Designing a nanobody against an Escherichia coli DUF559 protein

The target is a DUF559 domain-containing protein from Escherichia coli, possibly just one domain of it. The binder is a 118-residue nanobody.

Target sequence: MRDNCKNMIRKRYEHAGLTMYEKLKGVKLIRQYPVDVAGNKYFIDGYDPVNNVAVEIDESHHKRQVKSDAIRQKRIEDYLGCKFFRCAIS

Starting nanobody: QVQLQESGGGLVQAGGSLRLSCAGSGRISNFLRVAWFRQAPGKEREFVSSILISTGTTVYRDSVKGRFTIARDNAANAVYLQMNSLKPEDTAVYYCAALGRFPGRRYWGQGTQVTVSS

Backbone model:
Amino acid sequence: MRDNCKNMIRKRYEHAGLTMYEKLKGVKLIRQYPVDVAGNKYFIDGYDPVNNVAVEIDESHHKRQVKSDAIRQKRIEDYLGCKFFRCAIS
Amino acid sequence: QVQLQESGGGLVQAGGSLRLSCAGSGRISNFLRVAWFRQAPGKEREFVSSILISTGTTVYRDSVKGRFTIARDNAANAVYLQMNSLKPEDTAVYYCAALGRFPGRRYWGQGTQVTVSS
């Protein structure tokens, strides 16, 4: 199945973006950090527990998920009291 | 299950101070983060402040920066929120919450009422 190839490409972009964030900010991120908000399970790409920042690497190809991403972001922000840093990787 | 208990709430005039305390049935050192949230009647619960347990690093909601101070007391196994220069807008039920490292679950206290009169 070619799904593994696309998943590997997405993982490479996510990993590179999170690593760049870590180097630029001088922080360590907890990758794939789980959050359970009233039975809705979410995984944050990278969570900075020192600064309370949720870091997400957005792929430009997922345009039709804009509304659900906003709902997810608000739920996580309200739950953690965190800031969101979204980075688009092309 | 972890039990959290807040104390120190009450009625105070604007400009006054209160100190809230959060204590748990278990060791607070077992959590990633301890936080304070508040909820006014008819409003959604909102973040106030948090402390990263391992380092003592703090985060504040912008509207309380410079007025509120969160601190951990290891000997007392407690987290405190010192609230100075209180405003009527700070009136709410204040909740202590503890965030576990994995799977990132959050535990809540019962809340303590803070009322700031003008």

Residues are numbered sequentially along each chain, not by an antibody scheme. Every structure and outcome here is a computed prediction, and no binding has been measured.

The target's site spans strand residues Ile30, Tyr33 to Asp36, Tyr47 and Asn52, loop residues Pro49 to Asn51 and Gly81, and helix residues Asp78 to Leu80. Of the nanobody's three binding loops, CDR1 starts against target Tyr33, Pro49 and Asn52, CDR2 against Pro49 and Val50, and CDR3 against Ile30, Tyr33, Tyr79 and Leu80. Each round mutates the running best, initially the starting nanobody, and is compared with it.

1. What happens on changing arginine 33 to phenylalanine in CDR1, with leucine 99 to methionine and arginine 106 to alanine in CDR3? Result: Predicted affinity falls sharply, and the starting design stays. The variant cannot be placed reliably on the target. Phenylalanine cannot copy Arg33's hydrogen bond to the backbone of target Pro49, and alanine lacks Arg106's reach over target Tyr79. Either loss could matter, as could replacing Leu99 beside target Leu80.

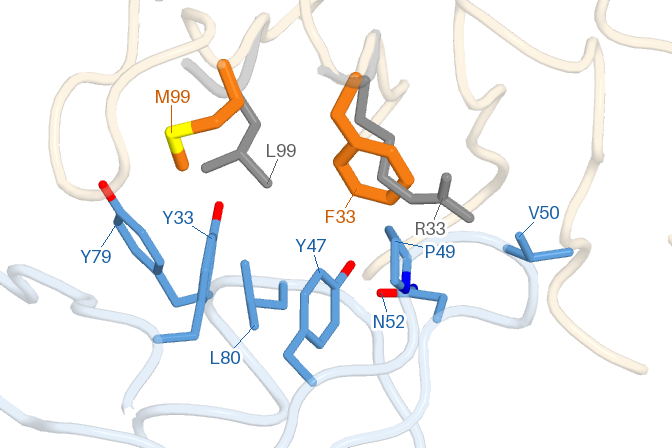
Arginine 33 to phenylalanine and leucine 99 to methionine, overlaid on the earlier pose near target Pro49, Asn52 and Leu80, with old side chains gray, new ones orange and target residues blue. These views use one predicted model apiece and draw its polar contacts as dashes; the text follows the consensus of the predictions, so the two can differ.

2. How does the binder fare with phenylalanine 31 to tyrosine in CDR1, plus arginine 101 to isoleucine and arginine 106 to tryptophan in CDR3? Result: It ranks better and becomes the running best. Trp106 keeps arginine's hydrogen bonds and packing with target Tyr79, and its broad ring plausibly suits that aromatic neighbour. Ile101 makes a backbone hydrogen bond to target Tyr33, which arginine only grazed, while position 31 still has no steady contact. Elsewhere, binder Gly104 gains a backbone bond to target Pro34 and binder Arg33 a hydrogen bond to target Tyr47, though binder Leu32 leaves target Tyr33. No single mutation can take the credit.

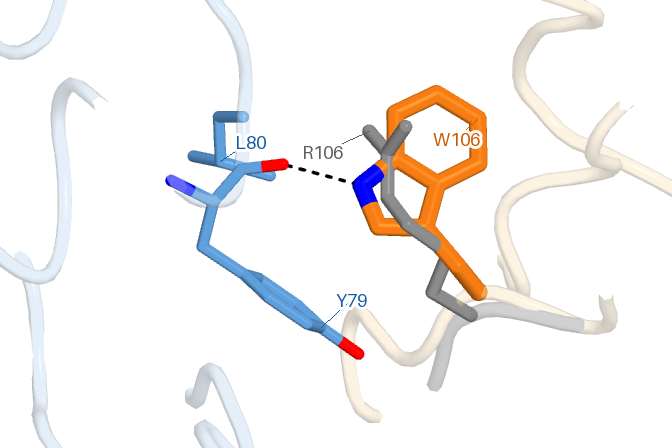
Arginine 106 to tryptophan beside target Tyr79 and Leu80.

3. What follows from leucine 52 to isoleucine in CDR2, with proline 103 to leucine and arginine 105 to tryptophan in CDR3? Result: The variant is far inferior by the score, with no dependable pose. Binder Leu52 rests on target Pro49 and Val50, and binder Pro103 on target Pro34. Arg105 forms a salt bridge with target Asp36 that neutral tryptophan cannot make, which is one possible cause.

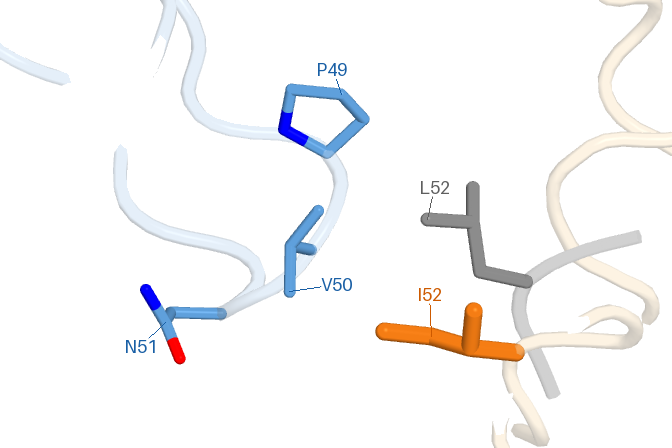
Leucine 52 to isoleucine beside target Pro49, Val50 and Asn51.

4. What is the effect of leucine 32 to isoleucine, leucine 99 to valine and phenylalanine 102 to leucine? Result: The design ranks far worse, and its placement is uncertain. In the running best, Leu32 lies against target Tyr47 and Pro49, Leu99 against target Leu80, and Phe102 against target Tyr33 and Pro34. All three replacements are hydrophobic, so shape may matter: isoleucine and valine branch closer to the backbone than leucine does.

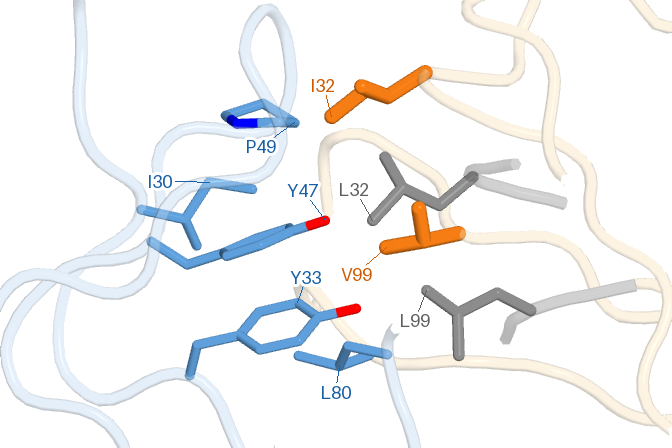
Leucine 32 to isoleucine and leucine 99 to valine near target Tyr47, Pro49 and Leu80.

5. What comes of leucine 32 to valine, arginine 33 to histidine and glycine 104 to lysine? Result: Predicted affinity falls steeply, and no clear binding mode emerges. Both CDR1 side chains shorten, perhaps pulling back from target Tyr47 and Pro49. Binder Gly104 bonds backbone to backbone with target Pro34 and Asp36, a close approach that may leave no room for lysine.

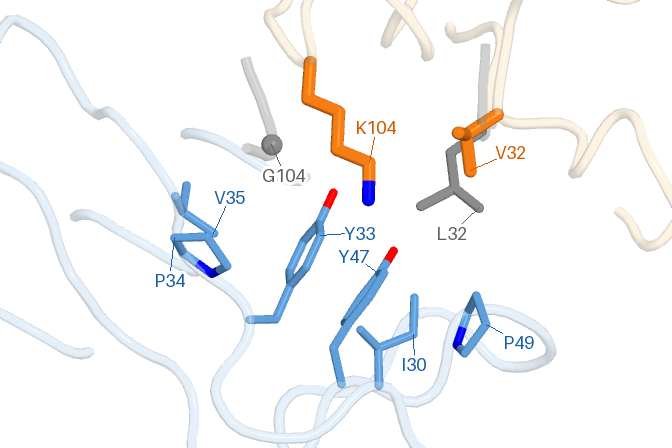
Glycine 104 to lysine and leucine 32 to valine, overlaid on the earlier pose near target Pro34, Tyr47 and Pro49.

6. Where do leucine 99 to serine, glycine 104 to serine and arginine 105 to lysine leave the design? Result: It is far inferior by the score, without a settled pose. Small, polar serine is a poor substitute for Leu99 against target Leu80, and even serine may hinder Gly104's backbone pairing. Lysine keeps the charge facing target Asp36, though with different hydrogen-bonding geometry.

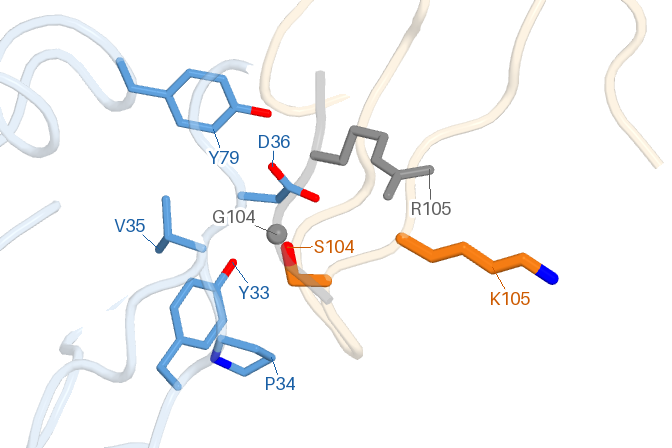
Glycine 104 to serine and arginine 105 to lysine near target Pro34, Val35 and Asp36.

7. How do threonine 57 to isoleucine in CDR2, and glycine 100 to leucine and proline 103 to phenylalanine in CDR3, affect the ranking? Result: The variant ranks far worse and has no trustworthy placement. Binder Thr57 touches target Val50, and binder Pro103 touches target Pro34. Gly100 hydrogen-bonds through its backbone to target Tyr33, so a side chain there may crowd or reshape the loop.

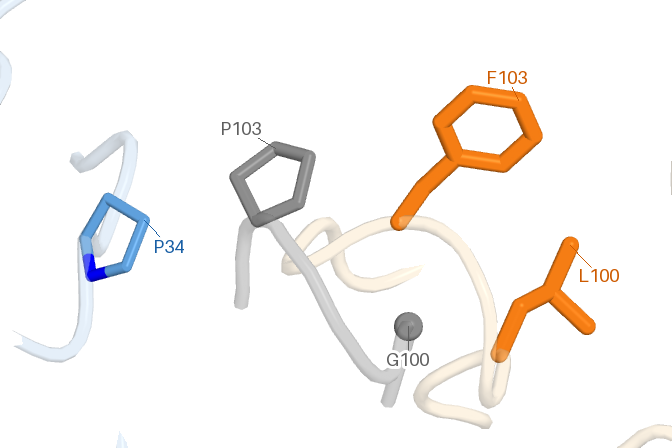
Proline 103 to phenylalanine and glycine 100 to leucine, overlaid on the earlier pose near target Pro34.

8. What happens with arginine 105 to asparagine and tryptophan 106 to phenylalanine? Result: There is a large fall in predicted affinity, and the pose becomes doubtful. Asparagine cannot form the salt bridge to target Asp36. Phenylalanine remains aromatic but lacks the ring NH with which tryptophan can bond to the backbone of target Tyr79.

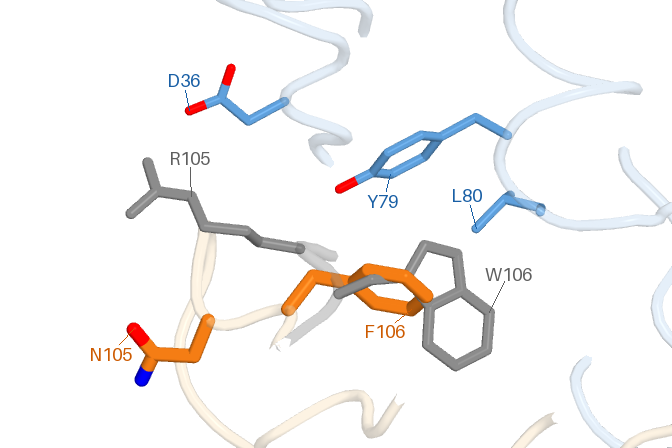
Tryptophan 106 to phenylalanine and arginine 105 to asparagine, overlaid on the earlier pose near target Asp36, Tyr79 and Leu80.

9. What about tryptophan 106 to phenylalanine paired with isoleucine 101 to valine? Result: This pair ranks far worse, with no reliable docking. Ile101 bonds to target Tyr33 through its backbone, which valine could also do. Suspicion therefore falls on Phe106, shared with round 8: both arginine and tryptophan offer target Tyr79 a side-chain hydrogen-bond donor, and phenylalanine does not.

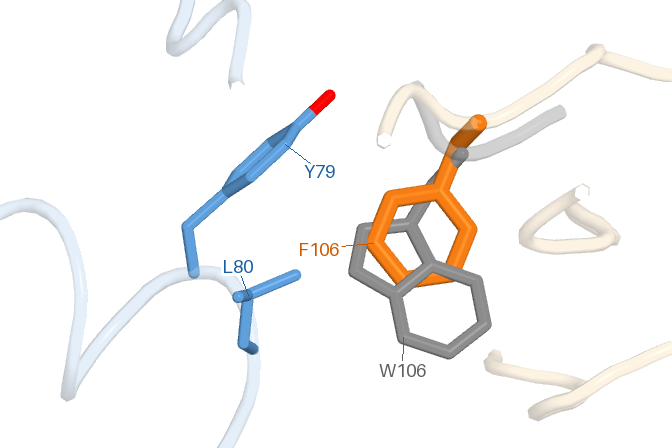
Tryptophan 106 to phenylalanine beside target Tyr79 and Leu80.

10. How does the design respond to arginine 33 to glycine and arginine 105 to lysine? Result: Predicted affinity falls a long way, and the binder's position is unresolved. Glycine removes the side chain that hydrogen-bonds to target Tyr47 and Pro49 and lies along target Asn52. That seems the harsher change, though lysine may also fit target Asp36 less well.

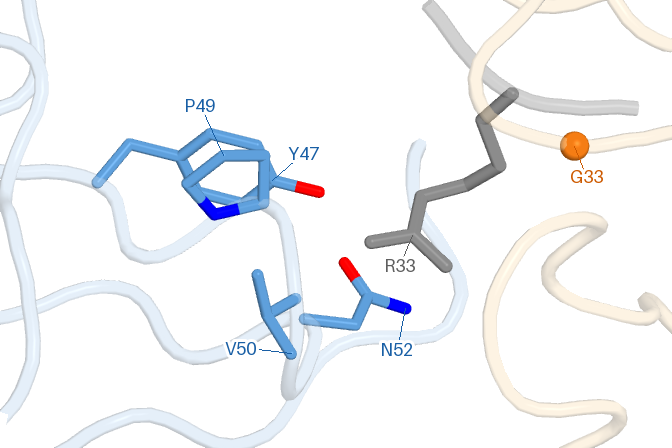
Arginine 33 to glycine near target Tyr47, Pro49, Val50 and Asn52.

11. What do leucine 99 to lysine, phenylalanine 102 to isoleucine and arginine 105 to isoleucine do? Result: By the score the variant is far inferior, and no firm pose is found. Lysine brings a charge to the hydrophobic contact with target Leu80, while Ile105 removes the charge facing target Asp36. The ring against target Tyr33 and Pro34 also goes, so blame cannot be apportioned.

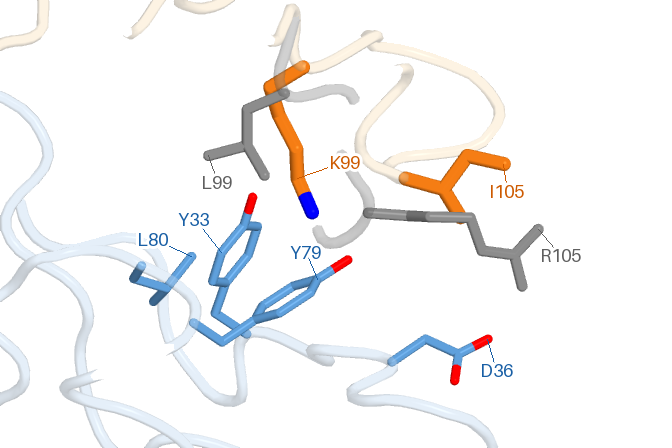
Leucine 99 to lysine and arginine 105 to isoleucine, overlaid on the earlier pose near target Asp36, Tyr79 and Leu80.

12. What is the outcome of arginine 33 to asparagine, proline 103 to glutamine and glycine 104 to aspartate? Result: The design ranks far worse and cannot be positioned with confidence. Asparagine can donate hydrogen bonds but is probably too short to reach target Pro49 as arginine does. Gln103 replaces a nonpolar contact with target Pro34, and Asp104 would put a negative charge near target Asp36.

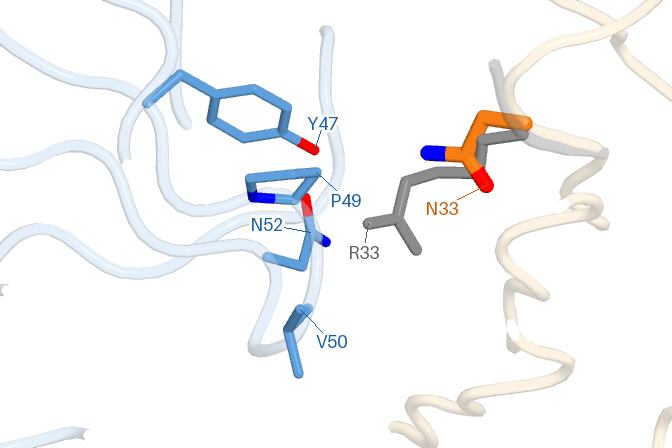
Arginine 33 to asparagine, overlaid on the earlier pose near target Tyr47, Pro49 and Asn52.

13. What follows from leucine 52 to alanine and threonine 57 to asparagine, both in CDR2? Result: Predicted affinity rises, and this becomes the running best. Both new residues still touch target Val50, although Ala52 gives up target Pro49. Binder Thr55 now meets target Val50, binder Arg33 trades its bond to target Tyr47 for one to the Val50 backbone, and binder Leu32 regains target Tyr33. Binder Ile101 loses its backbone bond, while framework Glu44 no longer sits near the like charge of target Asp78. The smaller residue at 52 may let the target loop settle closer, but neither mutation is tested alone.

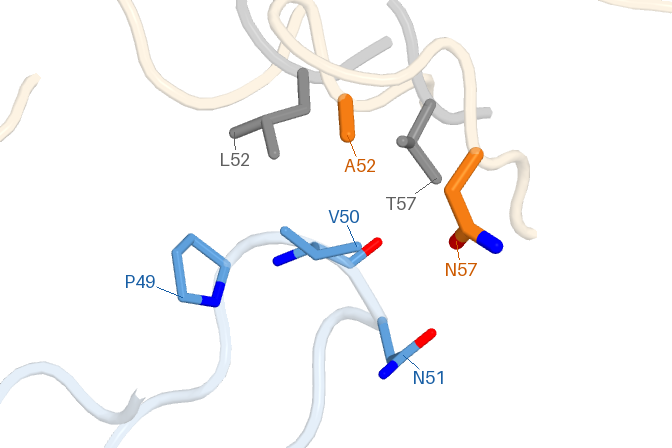
Leucine 52 to alanine and threonine 57 to asparagine beside target Pro49, Val50 and Asn51.

14. How does the binder fare with threonine 55 to isoleucine, leucine 99 to glycine and arginine 105 to leucine? Result: It is far inferior by the score, and its pose is unreliable. Glycine removes the side chain now lying against target Tyr47 and Leu80, and Leu105 cannot pair with target Asp36. These losses could mask any effect of Ile55 beside target Val50.

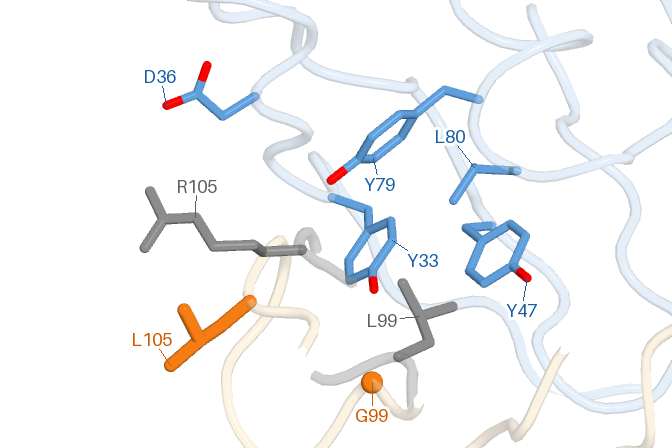
Arginine 105 to leucine and leucine 99 to glycine, overlaid on the earlier pose near target Asp36, Tyr47 and Leu80.

15. What comes of serine 50 to asparagine and serine 54 to aspartate in CDR2, with glycine 100 to aspartate? Result: Predicted affinity falls heavily, with no convincing placement. Binder Ser50 only brushes target Asn52, and binder Ser54 target Val50, so those contacts explain little. As in round 7, a side chain at 100 may disturb the backbone bond to target Tyr33.

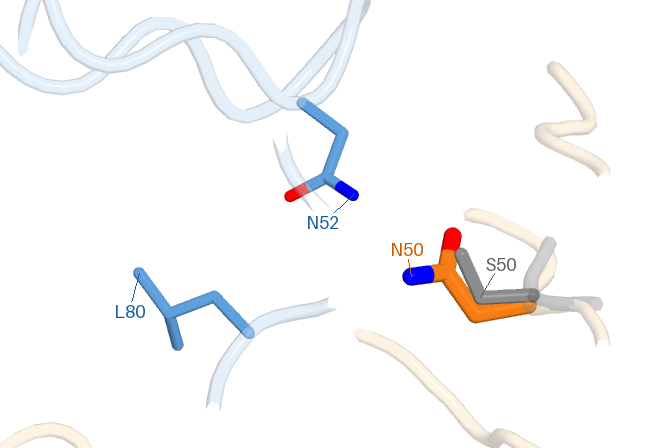
Serine 50 to asparagine near target Asn52 and Leu80.

16. What is the effect of threonine 55 to leucine in CDR2, with phenylalanine 102 to glutamate and proline 103 to isoleucine in CDR3? Result: The variant is superior by the score and becomes the running best. Leu55 keeps the contact with target Val50, and its larger nonpolar surface may suit valine better. Glu102 and Ile103 only skim target Tyr33 and Pro34, where Phe102 rested on Pro34 and Pro103 grazed it, so neither old residue appears essential. Binder Asn57 gains a hydrogen bond to target Asn51, and binder Leu32 adds contact with target Tyr47. The credit belongs to the set.

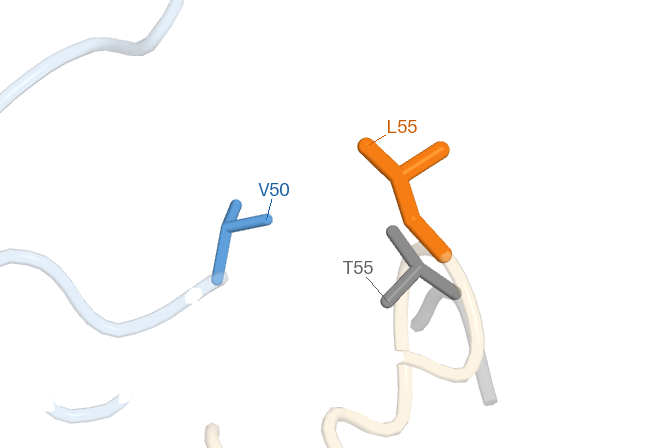
Threonine 55 to leucine beside target Val50.

17. What happens with serine 54 to asparagine and glycine 104 to asparagine? Result: The ranking is far worse, and the pose is uncertain. Binder Ser54 is marginal to target Val50, whereas Gly104 pairs with the backbone of target Pro34. Every replacement for Gly104 has come with a large fall, suggesting a need for glycine's small size or flexibility.

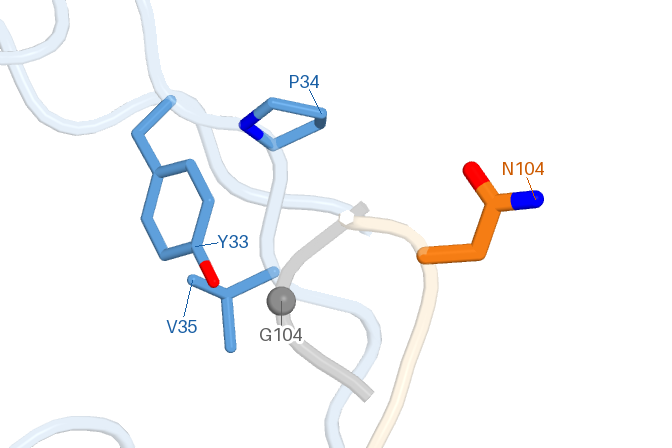
Glycine 104 to asparagine, overlaid on the earlier pose near target Tyr33, Pro34 and Val35.

18. Where do serine 50 to alanine, leucine 99 to aspartate and isoleucine 101 to valine leave the design? Result: Predicted affinity falls sharply, and no dependable pose remains. Binder Ser50 and Ile101 make only glancing contacts. The likelier cause is Asp99, which puts a charge where leucine nestles against target Tyr47 and Leu80.

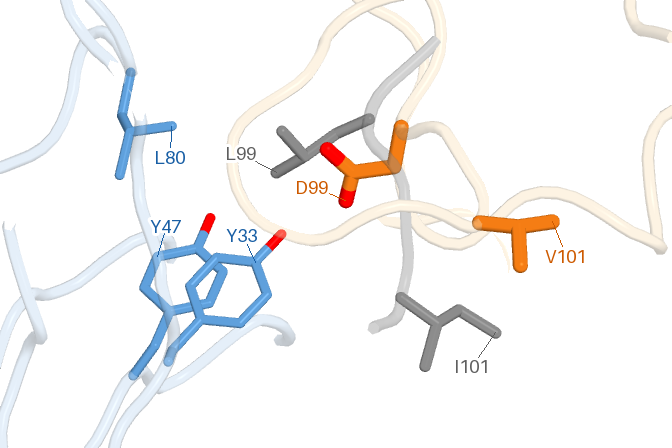
Leucine 99 to aspartate and isoleucine 101 to valine, overlaid on the earlier pose near target Tyr33, Tyr47 and Leu80.

The overall best is the design from round 16, carrying the mutations of rounds 2, 13 and 16. It ranks far better than the start, and its interface is predicted with confidence.

Final nanobody: QVQLQESGGGLVQAGGSLRLSCAGSGRISNYLRVAWFRQAPGKEREFVSSIAISLGNTVYRDSVKGRFTIARDNAANAVYLQMNSLKPEDTAVYYCAALGIEIGRWYWGQGTQVTVSS

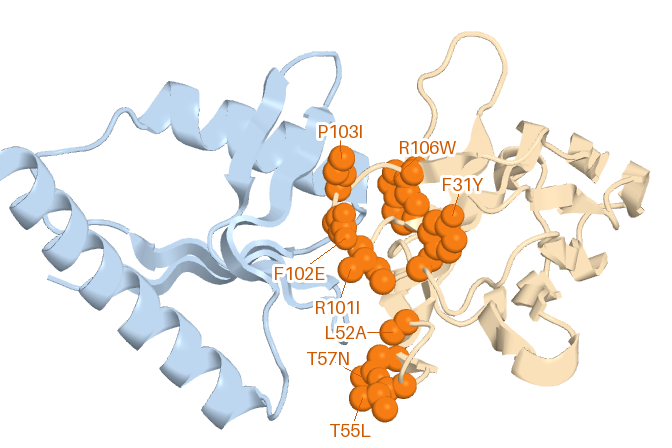
The whole final complex, with the target pale blue, the binder pale orange and side chains that differ from the start as orange spheres.

What this target wants from a binder is partly inferred, since mutations always came in groups. The predictions favor leucine at binder 32, against target Ile30, Tyr33, Tyr47 and Pro49, and at binder 99, against target Tyr47 and Leu80. They favor long or large hydrogen-bond donors: Arg33 for the backbone of target Pro49 and Val50, and Trp106 for target Tyr79. Glycines at binder 100 and 104 bond through their backbones to target Tyr33 and Pro34. Around target Val50, the favored set is small Ala52, hydrophobic Leu55 and polar Asn57, which also bonds to target Asn51. Framework Phe47 rests on target Gly81 but is never varied.

The predictions argue against reshaping either leucine, replacing Arg33, adding side chains at the glycines or removing the donor at 106. Keeping binder Arg105 also looks prudent, as every variant without it ranks far worse, although its salt bridge to target Asp36 is not among the final contacts. Binder positions 31 and 101 to 103 contribute little direct contact in the end and tolerate at least some change.